# A minibinder against an Aspergillus NmrA-like domain-containing protein

The starting design was a 73-residue minibinder modelled against an NmrA-like domain-containing protein from Aspergillus, possibly a single domain of it.

Target: MEPKLLQLGSALLEKTTFFVLGFYSENFAYPTFAPVEIPGAGQYVQLLCTPGDTPILGLGHARTNIGLFVEAILEQPGMTTGGMTVSAFTEQTTPEKLLQSWAKVNGKKALYVEVNIETFTALWTNVGVDILPKMMEFQRYMDKNPWAGSENILTKDDLCVKGLLSVEESFEVLKS

Starting design: GKRKIRLTVVFSDDDDDYPLFAETYDFDYDDDDDDDSVDEIAAVAARILLLFLERSLLYGGFFEGLRAEITYL

Here is the predicted structure of the unmutated complex.
């Protein structure tokens, strides 16, 4: 990872923008993320191995929002080149807040249930999702991640990105 | 004049030196038609990134695994 970045020469780095994507709302359609209805209980549960208050960066609806970020990057090369990193997100949130936004939009009640990694893996053994718990754990680096607040980070406000769907608006689009 | 923009998409599952995949796409870019060319490039780049988003769902779909580089050649 780092050796590849260090292999960029100064001339190429001056012409390069790095682009990092936040959490995609479309993941709520993926079986391991999807809230599951409990029959007879009148509510949904979401079972994940990440603490519900973990800070995360929400990208929202990727199909809508990614292109808007790329367009803004390409329209502003003077700002975005020179090895700047664009962090693509619309809001900082948490897994609990994401679930409640989904529940609000869908007119449902939902409960976030943190399970340990062993339990999560056991739930999905027949689907082969042994890498998924590792990826969920990286969320714990949000407030400690140098890219989340470092000097070479550009955000939607720095680039004046227009037309982005919020996380709530993104769940509205995904409902249909 | 005719120019090129390179999109490089990288996916890794941790701090390993070897990504699970890395792919490069080149786009032709005409200085004379900047507004139309930018919109077309952005739309294609977004579609490429969405295809890799779908691939990343097999690996958790979290943002540290998928990143991109955009370079003016």
């Amino acid at each position: 990872m780092e050796p590849k970045l260090l292999q960029l020469g100064s001339a190429l780095l001056e012409k390069t923008t790095f682009f990092v994507l936040g959490f995609y709302s479309e993941n709520f359609a993926y079986p391991t993320f999807a809230p599951v209805e409990i029959p007879g209980a009148g509510q949904y549960v979401q079972l994940l191995c990440t603490p519900g208050d973990t800070p995360i960066l929400g990208l929202g609806h990727a199909r809508t929002n990614i292109g808007l970020f790329v367009e803004a990057i390409l329209e502003q090369p003077g700002m975005t080149t020179g090895g700047m990193t664009v962090s693509a997100f619309t809001e900082q949130t948490t897994p609990e807040k994401l679930l409640q936004s989904w529940a609000k939009v869908n007119g449902k009640k939902a409960l976030y249930v943190e399970v340990n990694i062993e339990t999560f893996t056991a739930l999905w053994t027949n689907v082969g999702v042994d890498i998924l718990p590792k990826m969920m754990e990286f969320q714990r680096y949000m407030d400690k991640n140098p890219w989340a607040g470092s000097e070479n980070i550009l955000t939607k406000d720095d680039l004046c990105v227009k037309g982005l769907l919020s996380v709530e608006e993104s769940f509205e689009v995904l409902k249909s | 004049g005719k120019r090129k923009i390179r999109l490089t998409v990288v996916f890794s599952d941790d701090d390993d030196d070897y990504p699970l995949f890395a792919e490069t796409y080149d786009f032709d870019y005409d200085d004379d038609d900047d507004d139309d060319s930018v919109d077309e490039i952005a739309a294609v780049a977004a579609r490429i990134l969405l295809l890799f988003l779908e691939r990343s769902l097999l690996y958790g779909g979290f943002f540290e695994g998928l990143r991109a580089e955009i370079t003016y050649l």

The binder's first helix lay across target F19, Y24, I66, V70 and L74. The following loop set binder F62 and F63 among target residues including F23, F33, M135 and F138. The binder's third strand paired with the target backbone at K15, T17 and F19. All structures and outcomes here were computed, and none was tested experimentally. Each mutant was made from, and compared with, the best design so far, called the incumbent.

1. A68I enlarged a third-strand alanine that touched target F19 and hydrogen-bonded to its backbone. When it was introduced, the predicted complex was about as tight as before, and the starting design stayed. The isoleucine kept both interactions and reached target L21, but the pose shifted and binder L66 left L21, so one contact may simply have replaced another.

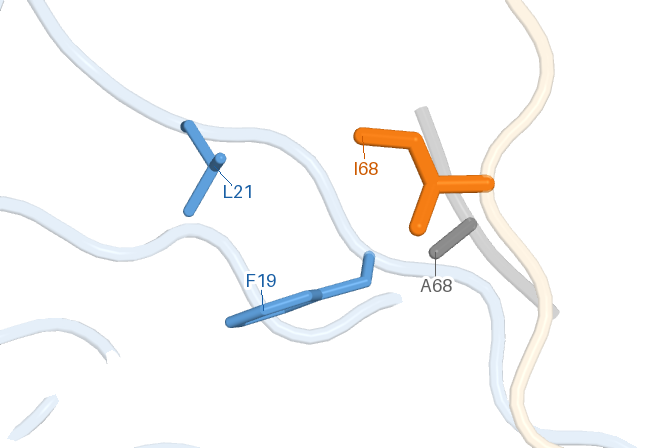
Binder substitution A68I, with the old side chain in gray, the new one in orange, and target F19 and L21 in blue. These views use one predicted model apiece and draw its polar contacts as dashes; the text counts only contacts that most of the models share.

2. L57Y changed a helix leucine lying against target N27 and Y30, and E64F changed a loop glutamate that grazed target F138. The predicted binding verdict was steady, and neither was kept. The tyrosine touched only Y30, while the phenylalanine met target Q139 and M142. The added loop packing apparently counted for little, or was offset at position 57.

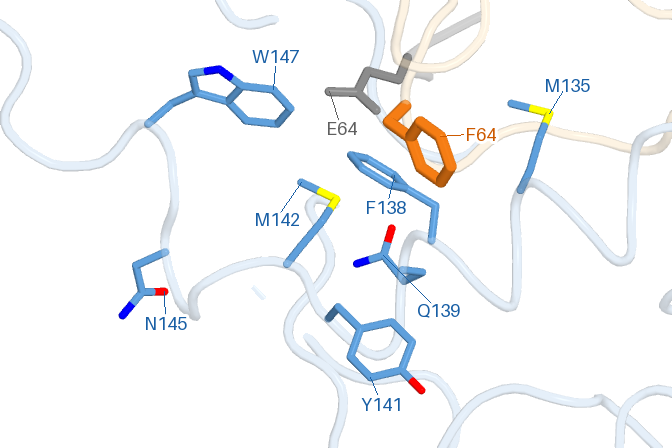
Binder substitution E64F, with target residues including F138, Q139 and M142.

3. L53W replaced a helix leucine resting on target Y24, and R67F replaced a strand arginine that skimmed target F19 and V20. When they entered the incumbent, modelled binding was essentially unchanged, and both were dropped. The tryptophan spread over target Y24, E26, N27 and Y30, hydrogen-bonding to N27, and the phenylalanine met target L5 and V20. The contacts did not explain why this broader coverage brought no gain.

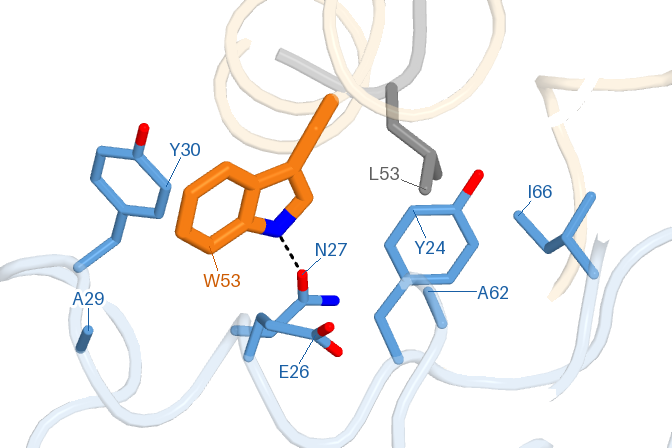
Binder substitution L53W, with target residues including Y24, E26, N27 and Y30.

4. E64G removed the loop side chain that brushed target F138. It appeared inconsequential for predicted binding and was not retained. The glycine made only marginal contact with target V20, L21 and M135, and the glutamate had probably contributed little.

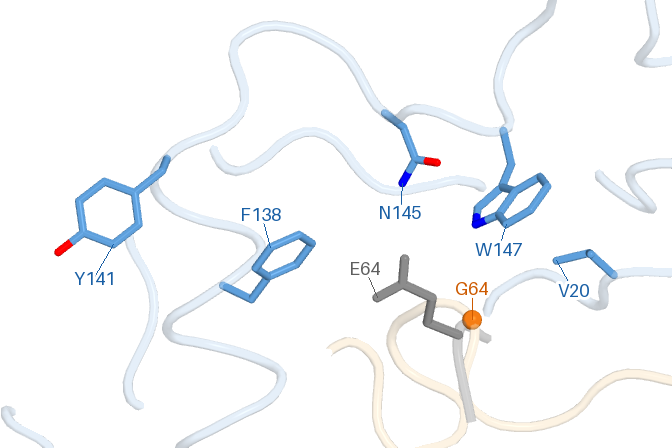
Binder substitution E64G, with target residues including V20, F138 and Y141.

5. F63V shrank a loop residue nestled against target I56, F138, Q139 and M142, while I70L altered a strand residue that paired with target T17 and touched I73. With both, the binder's computed hold was about the same, and the incumbent stood. The leucine preserved the interactions at position 70, whereas the valine kept only Q139 and M142. Binder F62 picked up target L98, which may have compensated.

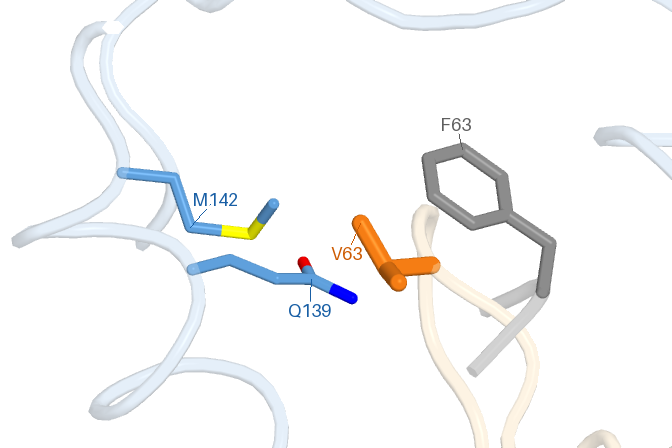
Binder substitution F63V beside target Q139 and M142, with the old binder laid onto the new pose.

6. E64L put a leucine in place of the glutamate at the edge of target F138. Relative to the incumbent, this mutant was predicted to bind about the same, and it was set aside. The leucine leaned on target M135. Together with the glycine and phenylalanine mutants, this suggested that position 64 was permissive.

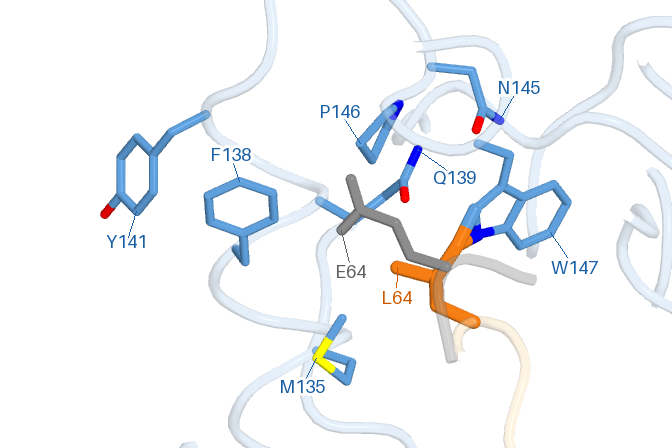
Binder substitution E64L, with target residues including M135, F138 and Q139.

7. D39R reversed the charge of a helix aspartate close to target E71 and E75, and L57N replaced the leucine against target N27 and Y30. When they were introduced, the predicted complex was tighter, and this mutant became the incumbent. The arginine formed a salt bridge with E71, and the asparagine stayed against Y30. Turning repulsion into attraction was a plausible cause, although neither substitution was tested alone.

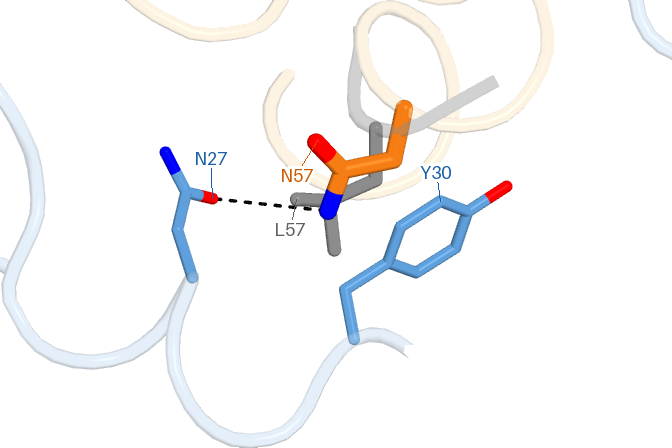
Binder substitution L57N beside target N27 and Y30.

8. V38K changed a helix valine that by then touched target E71 and L74. The computed verdict was improved binding, and the substitution was carried forward. The lysine lay along L74 and hydrogen-bonded to its backbone. The pose shifted, bringing binder L53 onto target L21 and binder D35 away from target E75. Positive charge probably suited this acidic neighbourhood, though the repositioning may also have helped.

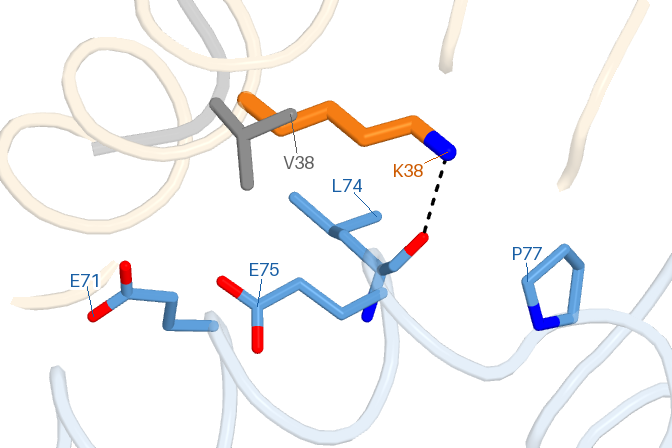
Binder substitution V38K with target E71, L74, E75 and P77.

9. N57R lengthened the helix residue resting on target Y30. When it entered the incumbent, predicted binding hardly changed, so asparagine stayed. The arginine kept Y30 and hydrogen-bonded to target Y24, N27 and the E26 backbone. Binder F62 meanwhile lost target F23, L48 and T50, which may have cancelled the gain.

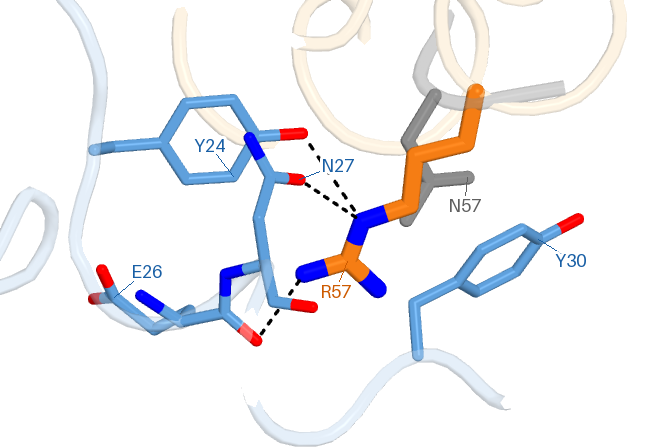
Binder substitution N57R with target Y24, E26, N27 and Y30.

10. E54A removed a helix glutamate salt-bridged to target R63, and L58V shortened a leucine in faint contact with target Y30. The pair appeared detrimental to predicted binding and was discarded. The alanine touched Y30 and the valine met target F33, in a shifted pose where binder L53 lost its contact with target L21 and its hydrogen bond to Y24. The missing salt bridge was a possible cause, but the two substitutions were not separated.

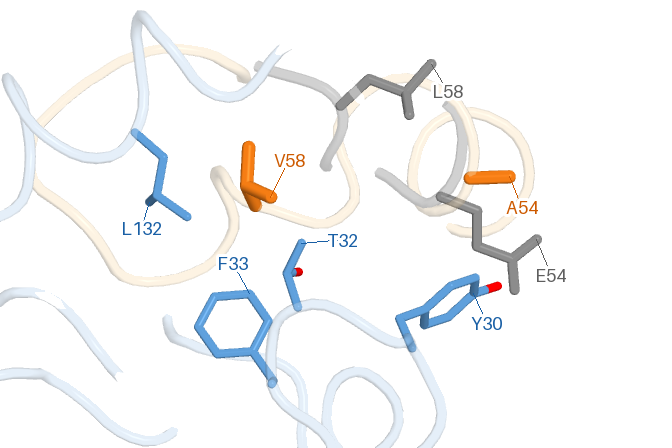
Binder substitutions E54A and L58V with target Y30, T32, F33 and L132, the old binder superposed on the new pose.

11. R67Y replaced the arginine that skimmed target F19 and V20. Y72T replaced a tyrosine that paired with the backbone of target K15, hydrogen-bonded to that of L74 and lay against P77 and T81. With both, the modelled hold loosened greatly, and neither was kept. The new tyrosine touched target F18 and V20, the threonine retained only the K15 pairing, and the pose moved. An aromatic residue at 67 had been tolerated in mutant 3, so suspicion fell on the loss of binder Y72, though it was not isolated.

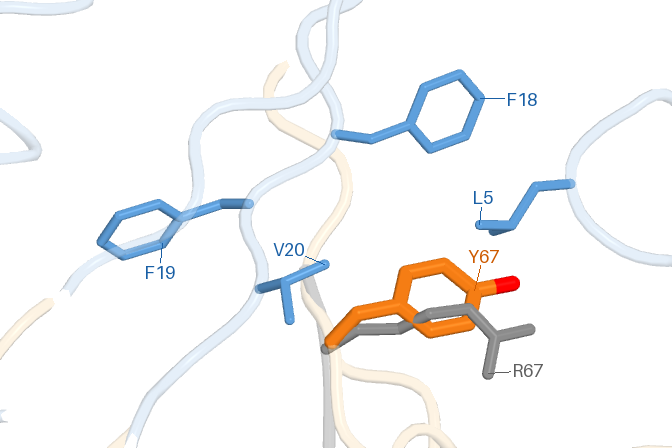
Binder substitution R67Y with target L5, F18, F19 and V20.

12. A45I enlarged a helix alanine that scarcely reached target V70. Relative to the incumbent, this mutant was predicted to bind better, and it took over. The isoleucine sat against V70, probably filling a hydrophobic gap that a methyl group had left open. Farther along, binder Y59 gained a backbone hydrogen bond with target L132, and binder F62 traded target F23 and T50 for Y30.

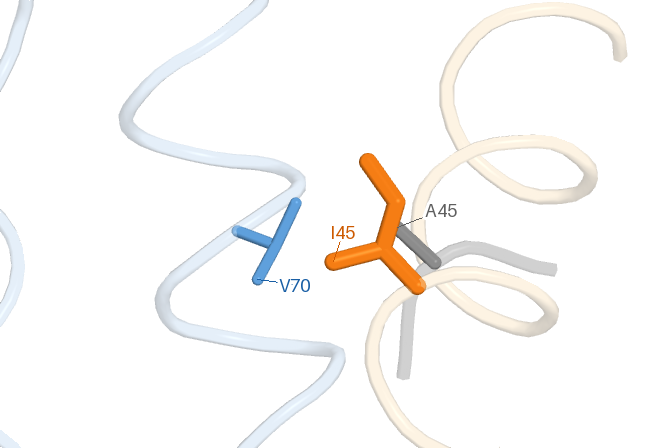
Binder substitution A45I beside target V70.

13. L20V shortened a second-strand leucine touching target L132, and N57F replaced the asparagine, which now hydrogen-bonded to target Y24 and N27 as well as touching Y30. When they were introduced, the predicted complex was weaker, and both were rejected. The valine had no consistent target contact, the phenylalanine kept only Y30, and the pose shifted. Either the lost packing or the lost hydrogen bonds could have been responsible.

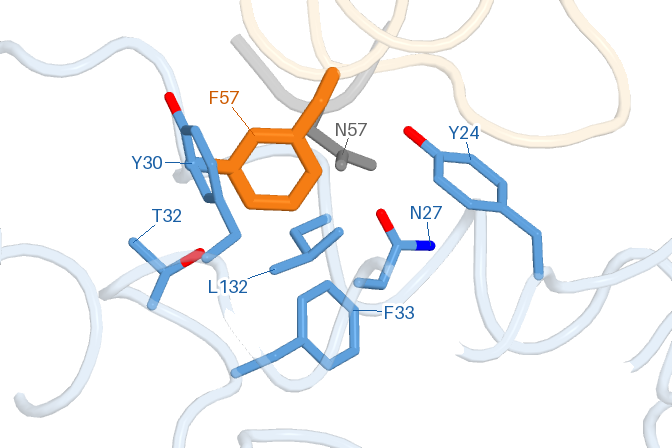
Binder substitution N57F, with target residues including Y24, N27 and Y30.

14. A22R and Y29F altered the second strand, where the alanine grazed target L5 and the tyrosine had no lasting target contact. The verdict on modelled binding was steady, leaving the incumbent in place. The arginine found no stable partner and the phenylalanine only brushed target L74, suggesting that both positions were peripheral.

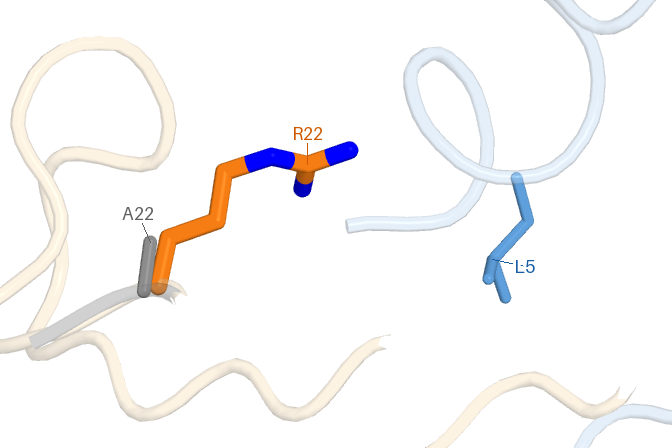
Binder substitution A22R with target L5.

15. F63Y added a hydroxyl to the loop phenylalanine, by then surrounded by target F23, F33, L48, T50, I56 and P95, with its backbone hydrogen-bonded to Q139. It appeared harmful to predicted binding and was not adopted. The tyrosine lay outside that pocket, against target F138 and Q139. The largely nonpolar site probably could not bury a hydroxyl comfortably.

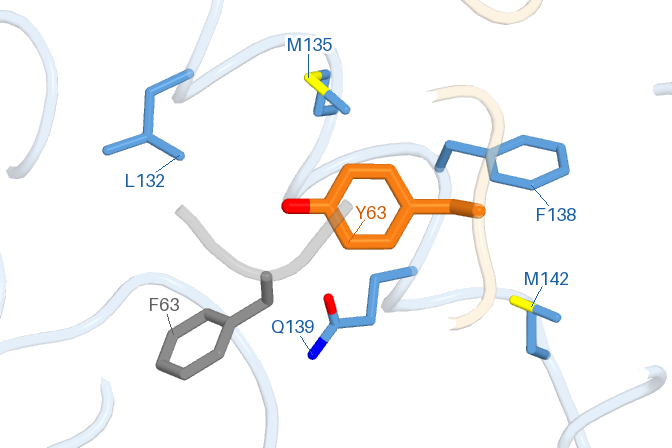
Binder substitution F63Y, with target residues including F138, Q139 and M142 and the old binder laid onto the new pose.

The best design overall was mutant 12, carrying V38K, D39R, A45I and L57N. It was predicted to bind far better than the starting design, and its interface was modelled with confidence.

Final design: GKRKIRLTVVFSDDDDDYPLFAETYDFDYDDDDDDDSKREIAAVIARILLLFLERSNLYGGFFEGLRAEITYL

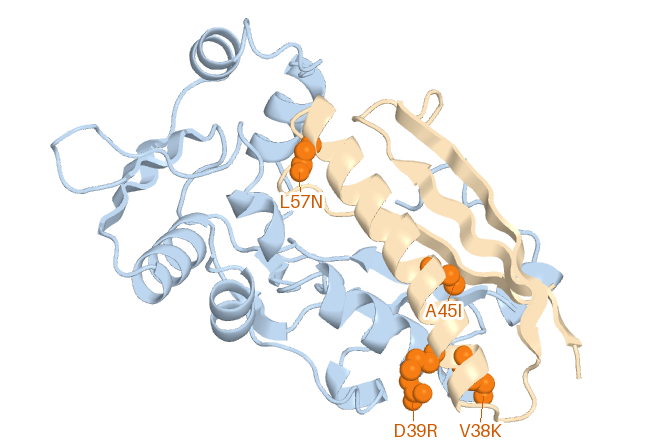
The whole final complex, with the target in pale blue, the binder in pale orange and the side chains that differ from the start as orange spheres.

The predictions favored a helix with a hydrophobic face and positive charge at one end. Binder I41, I45, L49 and L53 covered target L74, V70, I66, F19 and L21, with isoleucine preferred to alanine at 45. Binder K38 and R39 suited the area around target E71 and E75, although only K38 was tested alone. At binder 57, asparagine and arginine did about equally well, and both could hydrogen-bond to target Y24 and N27.

Beyond the helix, the favored design kept nonpolar rings at binder 62 and 63, backbone pairing through binder 66, 68, 70 and 72, and tyrosine at 72 against target P77 and T81. Valine at 63 was tolerated in an earlier double mutant, but the predictions argued against tyrosine once that residue occupied the pocket. Paired substitutions also advised caution in trimming binder Y72 above all, and in altering L20, E54 or L58 or making 57 a phenylalanine. Extra hydrophobic bulk at binder 53, 64, 67 or 68 brought no predicted benefit in the mutants tried.